Tuning a minibinder against a SnoaL-like protein

The target is a SnoaL-like domain-containing protein from Gammaproteobacteria. Its site lies mostly on beta strands, where nonpolar side chains mix with charged ones.

Target sequence: MHKYQKLVAESFEVLFDANQSVDDVRPFFANNYTQWVDGKSLDYDGFFQHVVALKEVIATAHVEFIEFMVEGDTAADIHDVFVTKKNGETLHVRVIAFFTFENNQIASVREMTHLLEGNESDHDLGSRT

Starting minibinder, 63 residues: MSESVLEELEQEYKVAEKKYERVEKSGSDSEKSRKRKKIYEEELEIVEQAMKIMKARLKREKQ

Modelled complex:
């Protein structure tokens, strides 16, 4: 497994672990982090507000990488996210993403997401703040 | 497995293309339409880049 795939995978594990704090997620991301997800842009501070919102809603989740391809300090992937919310509802989201990396941290992400199973009201869960 | 992922990406490209064409067909030049067009252009670029990388991987697997 490439070091960048491992970095992204570990960031998801910490993100979705109920025993890990929002601050435990911060080291995976560069201080100049930006993201674009389904037309919505966030910077570092906005992303960590989003992480707070996620940890309030999600009981468990896991990610399966379908493809992860690295070119220099960039990557593209397709991955599935399987979520169980604290209320017991589930969703399955497929993500197409582009990443850049700086200093072994995630520097940017550009994503589009597709809700494959679950309530459409949860489609924005990946970008909700 | 890799070919089924590529087929899925090609379908995503067609969906993104239809969204872009709909905004173009409206003929609107409003700020709302320009923002939507830019979003759909970004979606097309994301899928196109993923397809390019997947095609390169498939080519290497054949060699």
């Amino acid at each position: 497994m490439h070091k960048y795939q491992k970095l992204v995978a570990e960031s998801f594990e910490v993100l979705f672990d109920a025993n890990q704090s929002v601050d435990d997620v911060r080291p995976f991301f560069a201080n100049n982090y930006t993201q674009w997800v389904d037309g919505k842009s966030l910077d570092y501070d906005g992303f960590f507000q989003h992480v707070v919102a996620l940890k309030e809603v999600i009981a468990t989740a896991h990610v399966e990488f379908i493809e992860f391809m690295v070119e220099g300090d960039t990557a593209a992937d397709i991955h599935d996210v399987f979520v169980t919310k604290k209320n017991g509802e589930t969703l399955h989201v497929r993500v197409i993403a582009f990443f850049t990396f700086e200093n072994n941290q995630i520097a940017s992400v550009r994503e589009m997401t597709h809700l494959l199973e679950g309530n459409e009201s949860d489609h924005d869960l990946g970008s909700r703040t | 497995m890799s070919e089924s992922v590529l087929e899925e990406l090609e379908q995503e490209y067609k969906v993104a293309e239809k969204k872009y064409e709909r905004v173009e067909k409206s003929g609107s030049d409003s700020e709302k339409s320009r923002k939507r067009k830019k979003i759909y252009e970004e979606e097309l670029e994301i899928v196109e880049q993923a397809m390019k990388i997947m095609k390169a991987r498939l080519k290497r697997e054949k060699q």

All structures and binding changes here are a computer model's estimates, not measurements.

The binder's second helix supplies most contacts, with I46 against target W36, I96 and M112, and I53 against target M69, A76 and F98. Its first helix reaches target I78, R94, I96 and H114. Target residues are labelled as such; all others are the binder's. Each round mutates the current lead, initially the starting design, and is compared with it. Only improvements carry forward.

Round 1. What do E42W, V47W, A50I and M54F do? Prediction: The variant is a poorer predicted binder. All four add bulk to the second helix, and E42W removes a salt bridge to target R110. Crowding is plausible, but the variant cannot be placed reliably.

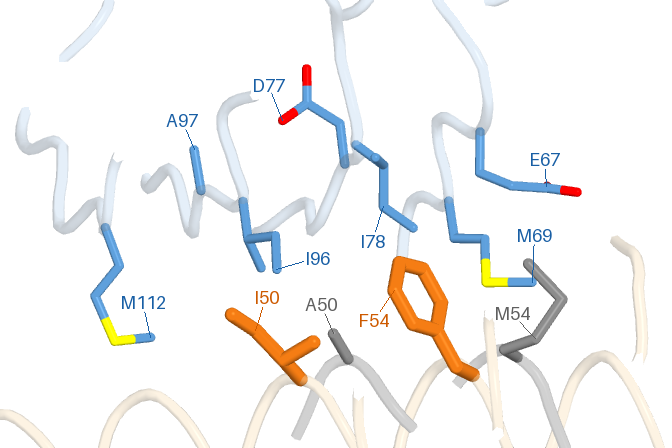
M54F and A50I near target E67, M69 and I96, with old side chains gray, new ones orange and target residues blue. The close-ups each come from a single predicted structure, whose polar contacts are dashed; some don't hold up in repeat predictions, and the text doesn't count them.

Round 2. How do E8D, E12R and I53E fare? Prediction: They make a poorer predicted binder. Originally, E8 pairs with target R94 and E12 hydrogen-bonds to target H114. The new contacts are uncertain, though a charge in I53's nonpolar surroundings is probably costly.

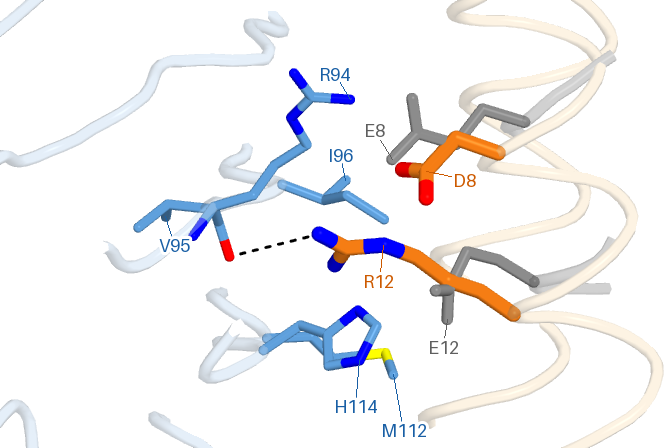
E12R and E8D near target R94, I96 and H114.

Round 3. What about Q49T and R57E? Prediction: This pair gives a poorer predicted binder. Q49 originally rests on target F98, and R57 forms a salt bridge with target E67. No dependable pose emerges, but reversing the charge may turn that attraction into repulsion.

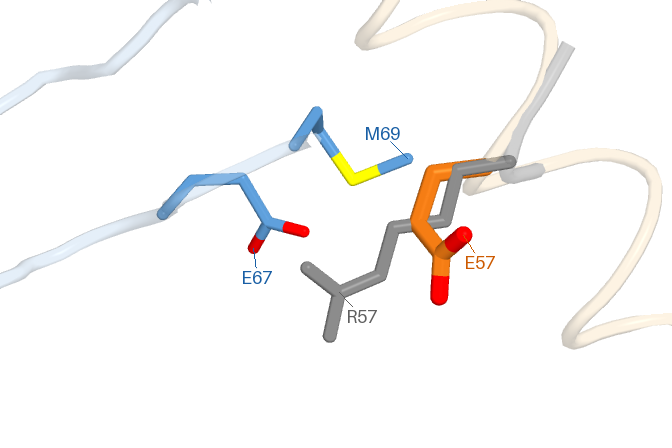
R57E beside target E67 and M69.

Round 4. What follows from E42G and I53L? Prediction: A far better predicted binder results and becomes the current lead. Glycine gives up the bridge to target R110 and most contact with target W36. Leucine keeps isoleucine's partners and adds target E71 and A75, while R60 gains a bridge to target E71. Leucine's shape may fit better, although neither mutation is tested alone.

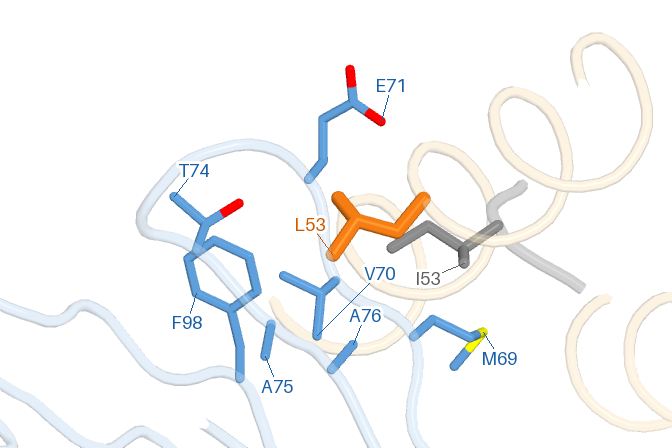
I53L among target M69, E71, A75, A76 and F98.

Round 5. What happens with E12Y and I39T? Prediction: The design is a far poorer predicted binder. On the first helix, tyrosine still meets target I96 and H114 but loses glutamate's hydrogen bond to the latter, a possible cause. T39 settles against target W36 and G39, while I46 loses target M112 and L53 loses target F98.

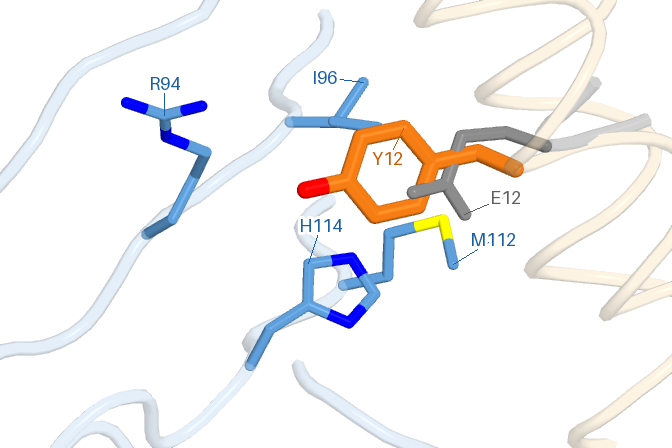
E12Y near target I96 and H114.

Round 6. How does I39T fare alongside V5I? Prediction: It makes a comparable predicted binder, so the current lead stays. T39 again meets target W36 and G39, while I5 only grazes target E67, where valine sat snugly. This suggests that E12Y drives the previous loss.

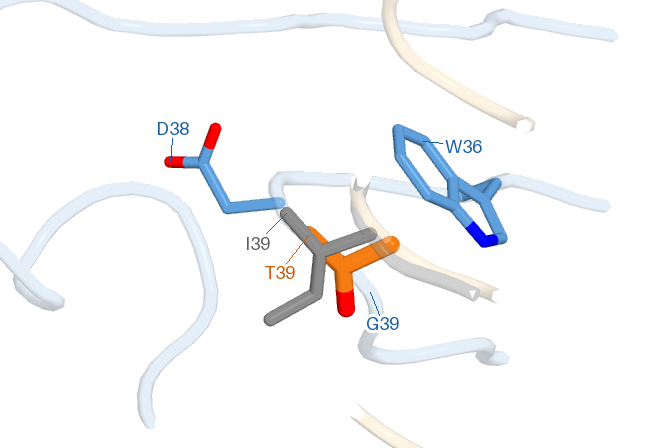
I39T beside target W36, D38 and G39.

Round 7. What do I46F and Q49H bring? Prediction: They yield a far poorer predicted binder. I46 sits centrally, among target W36, I96, A97 and R110 through M112, and Q49 lies on target F98. A rigid phenyl ring may not fit at 46, though the new arrangement is unresolved.

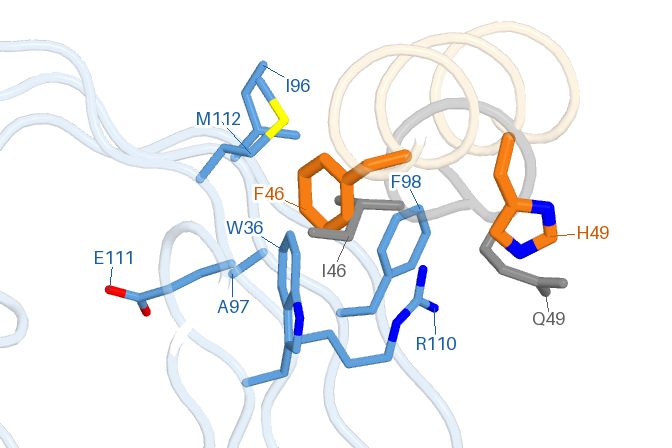
I46F and Q49H near target W36, F98 and R110.

Round 8. What comes of E10K, Q49D and K52R? Prediction: This is a better predicted binder, and all three carry forward. D49 stays on target F98 and adds a salt bridge to target R110. R52, previously without a steady partner, takes over from R60 in pairing with target E71. Position 10 makes no lasting contact either way, so the new charge pairs are the likelier explanation.

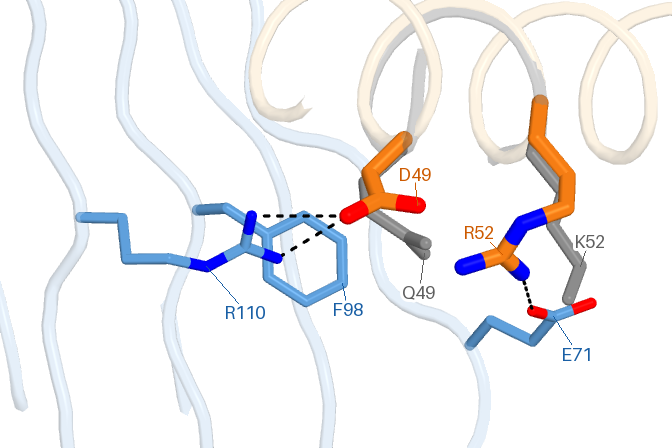
Q49D and K52R with target E71, F98 and R110.

Round 9. And S2H, I46W and A50Y? Prediction: The result is a far poorer predicted binder. S2 only skims target E67, but I46 and A50 both face the strands around target I96. Two large rings probably overfill that space; their placement remains uncertain.

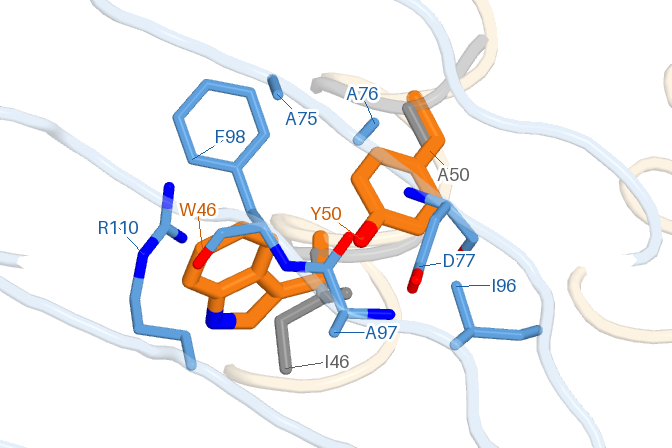
I46W and A50Y, laid onto the earlier design's pose, near target A76, I96 and F98.

Round 10. What if E12Y accompanies A50V? Prediction: Together they make a poorer predicted binder. Valine reaches target A76 and I96, which alanine hardly meets. Tyrosine again forfeits the hydrogen bond to target H114, which may outweigh the added packing.

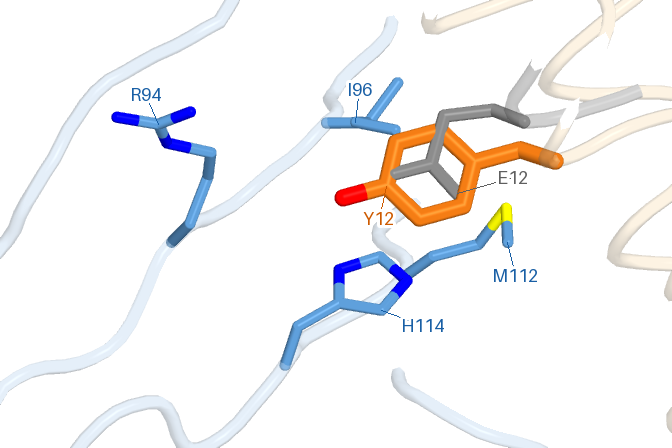
E12Y with target R94, I96 and H114.

Round 11. How do R52L, A56L, R57H and R60M fare? Prediction: A far poorer predicted binder emerges. In the current lead, R52 and R57 pair with target E71 and E67, R57 and R60 hydrogen-bond to the backbone of target F68 and V70, and A56 brushes target E71. The variant's pose is unclear, but removing the arginines likely sacrifices this polar network.

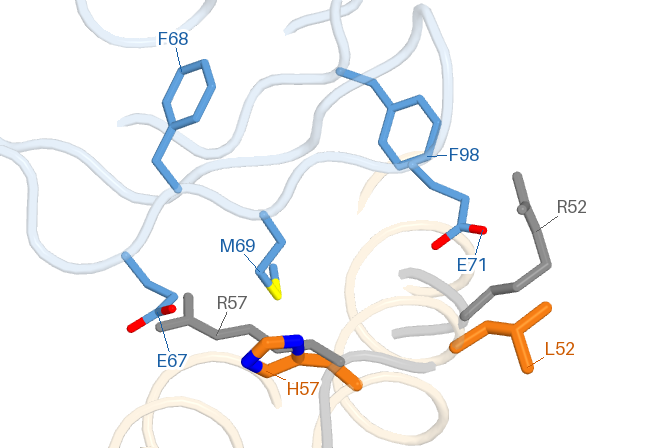
R57H and R52L near target E67, F68 and E71.

Round 12. What do I39T and A56K do? Prediction: They produce a far poorer predicted binder. Yet T39 adds target W36 and G39, and K56 gains a salt bridge to target E71. V47 loses target M112, but the contacts do not readily explain so large a drop.

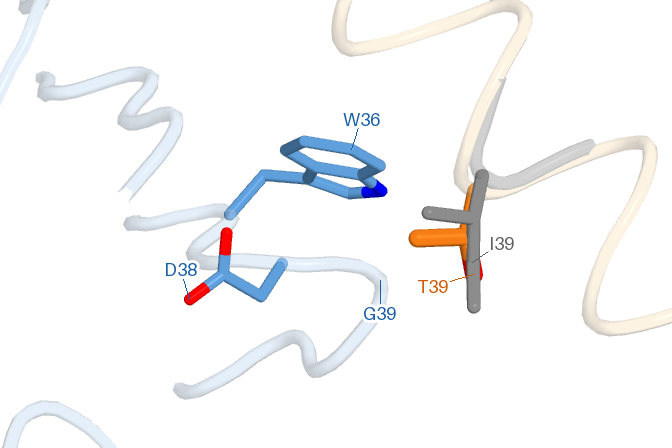
I39T near target W36, D38 and G39.

Round 13. What about K38R, L53S, M54L and R60Q? Prediction: This variant is a far poorer predicted binder. K38 is peripheral, M54 lies against target E67 and M69, and R60 bonds to the target backbone. No trustworthy pose is available, but small, polar serine probably cannot replace L53's broad packing.

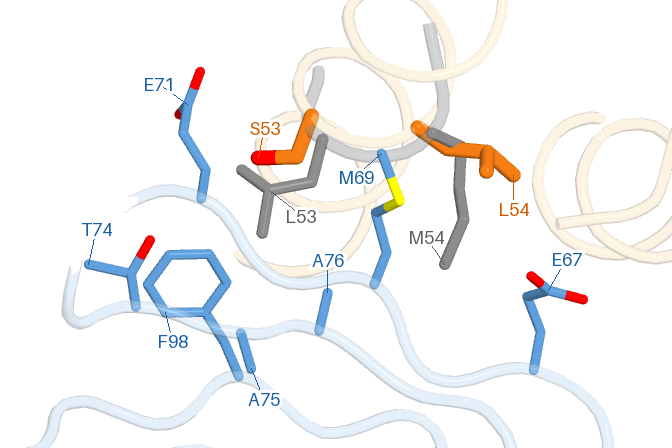
L53S and M54L, laid onto the earlier design's pose, near target E67, M69 and F98.

Round 14. What follows from E43Q and E45A? Prediction: The pair makes a poorer predicted binder. Q43 replaces a like-charge approach to target D38 with a hydrogen bond and adds target W36, while position 45 still only grazes target R110. These changes look harmless or helpful; V47's loss of target M112 may count against them.

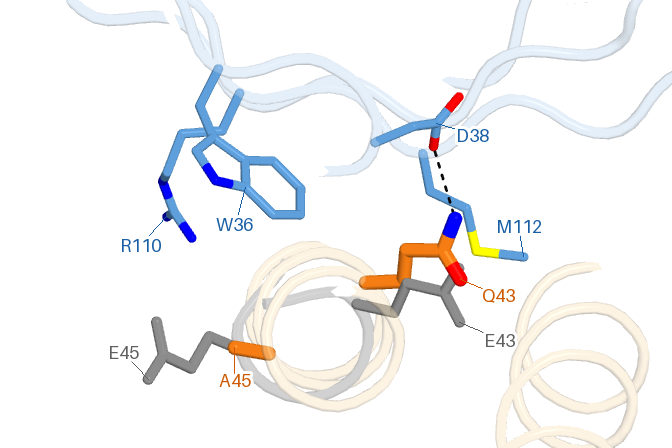
E43Q and E45A near target D38, R110 and M112.

Round 15. What happens with M1S, E45A, I46L and A50V? Prediction: They give a better predicted binder, which becomes the current lead. L46 trades target W36 and I96 for target F98 and M112, while V50 fills in against target A76, I96 and F98. S1 and A45 scarcely reach the target. Since A50V also appears in a poorer variant, the central pair may work together, but nothing isolates the cause.

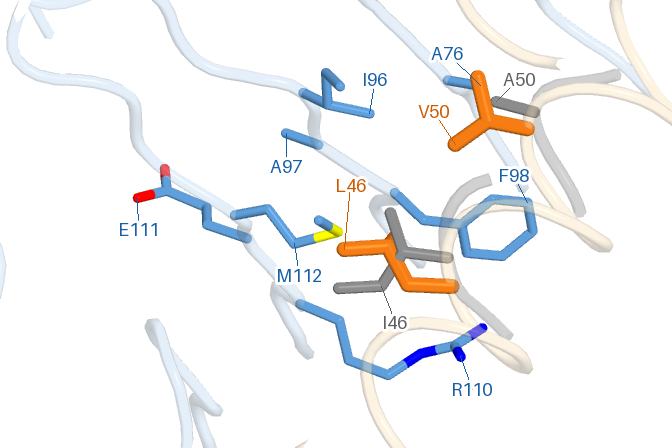
I46L and A50V among target A76, I96, F98 and M112.

Round 16. How do L46E and L53D fare? Prediction: The outcome is a far poorer predicted binder. The binder shifts, and both acids pair with target R110, abandoning the leucines' contacts with target M69, A76, F98 and M112. Salt bridges apparently cannot repay that lost nonpolar packing.

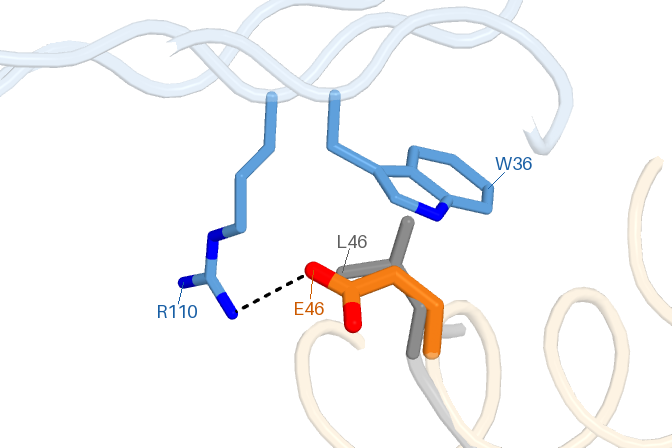
L46E near target W36 and R110, with the old binder laid onto the new pose.

Round 17. What do E43A, D49K and M54I bring? Prediction: They leave a far poorer predicted binder. E43A shortens a side chain touching target M112, M54I reshapes one on target M69, and D49K reverses the charge facing target R110. Repulsion there is plausible, though the geometry is uncertain.

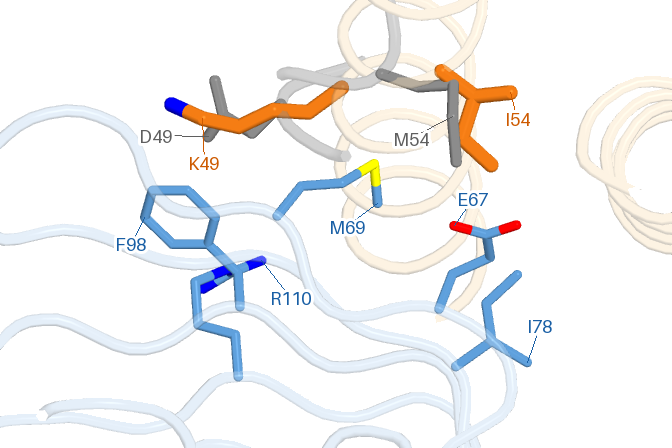
M54I and D49K near target M69, F98 and R110.

Round 18. What comes of E43L and A45Q? Prediction: This design is a poorer predicted binder. L43 keeps target M112 and adds target W36, while Q45 remains marginal. Elsewhere, E12 loses packing against target I96 and H114, and R57 loses its backbone hydrogen bond to target F68, perhaps outweighing the local gain.

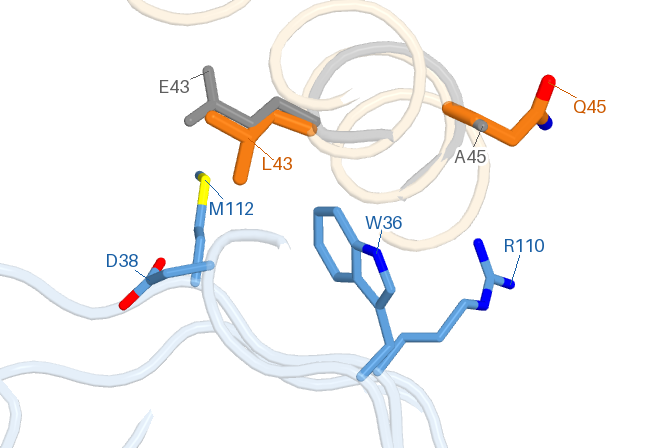
E43L and A45Q near target W36, R110 and M112.

The best design comes from round 15 and is a far better predicted binder than the start, with a confidently modelled interface. It carries M1S, E10K, E42G, E45A, I46L, Q49D, A50V, K52R and I53L.

Final sequence: SSESVLEELKQEYKVAEKKYERVEKSGSDSEKSRKRKKIYEGELALVEDVMRLMKARLKREKQ

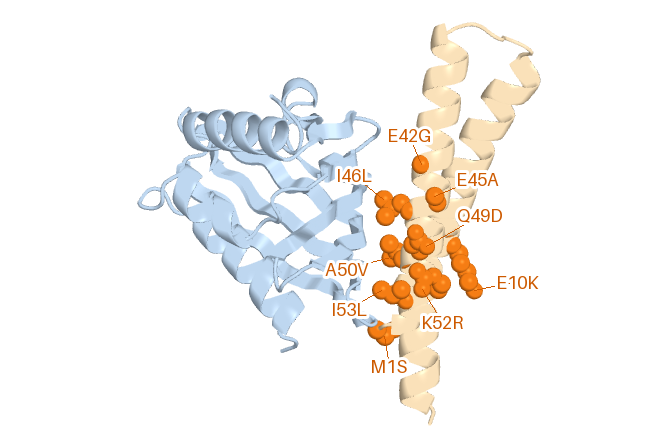
The final complex, with the target pale blue, the binder pale orange and side chains that differ from the start as orange spheres.

The predictions favor medium-sized aliphatic side chains along the second helix: L46, V50 and L53 cover target M69, A76, I96, F98 and M112, supported by V47 and M54. Around them, they favor matched polar partners: D49 for target R110, R52 for target E71, R57 for target E67, and E12 for target H114.

Because mutations come in groups, the cautions are inferences. The predictions disfavor aromatic rings at 46 and 50, polar or acidic residues at 53, tyrosine at 12, replacing E43, and reversing the charges at 49 or 57. Extra salt bridges appear useful only when the nonpolar packing survives.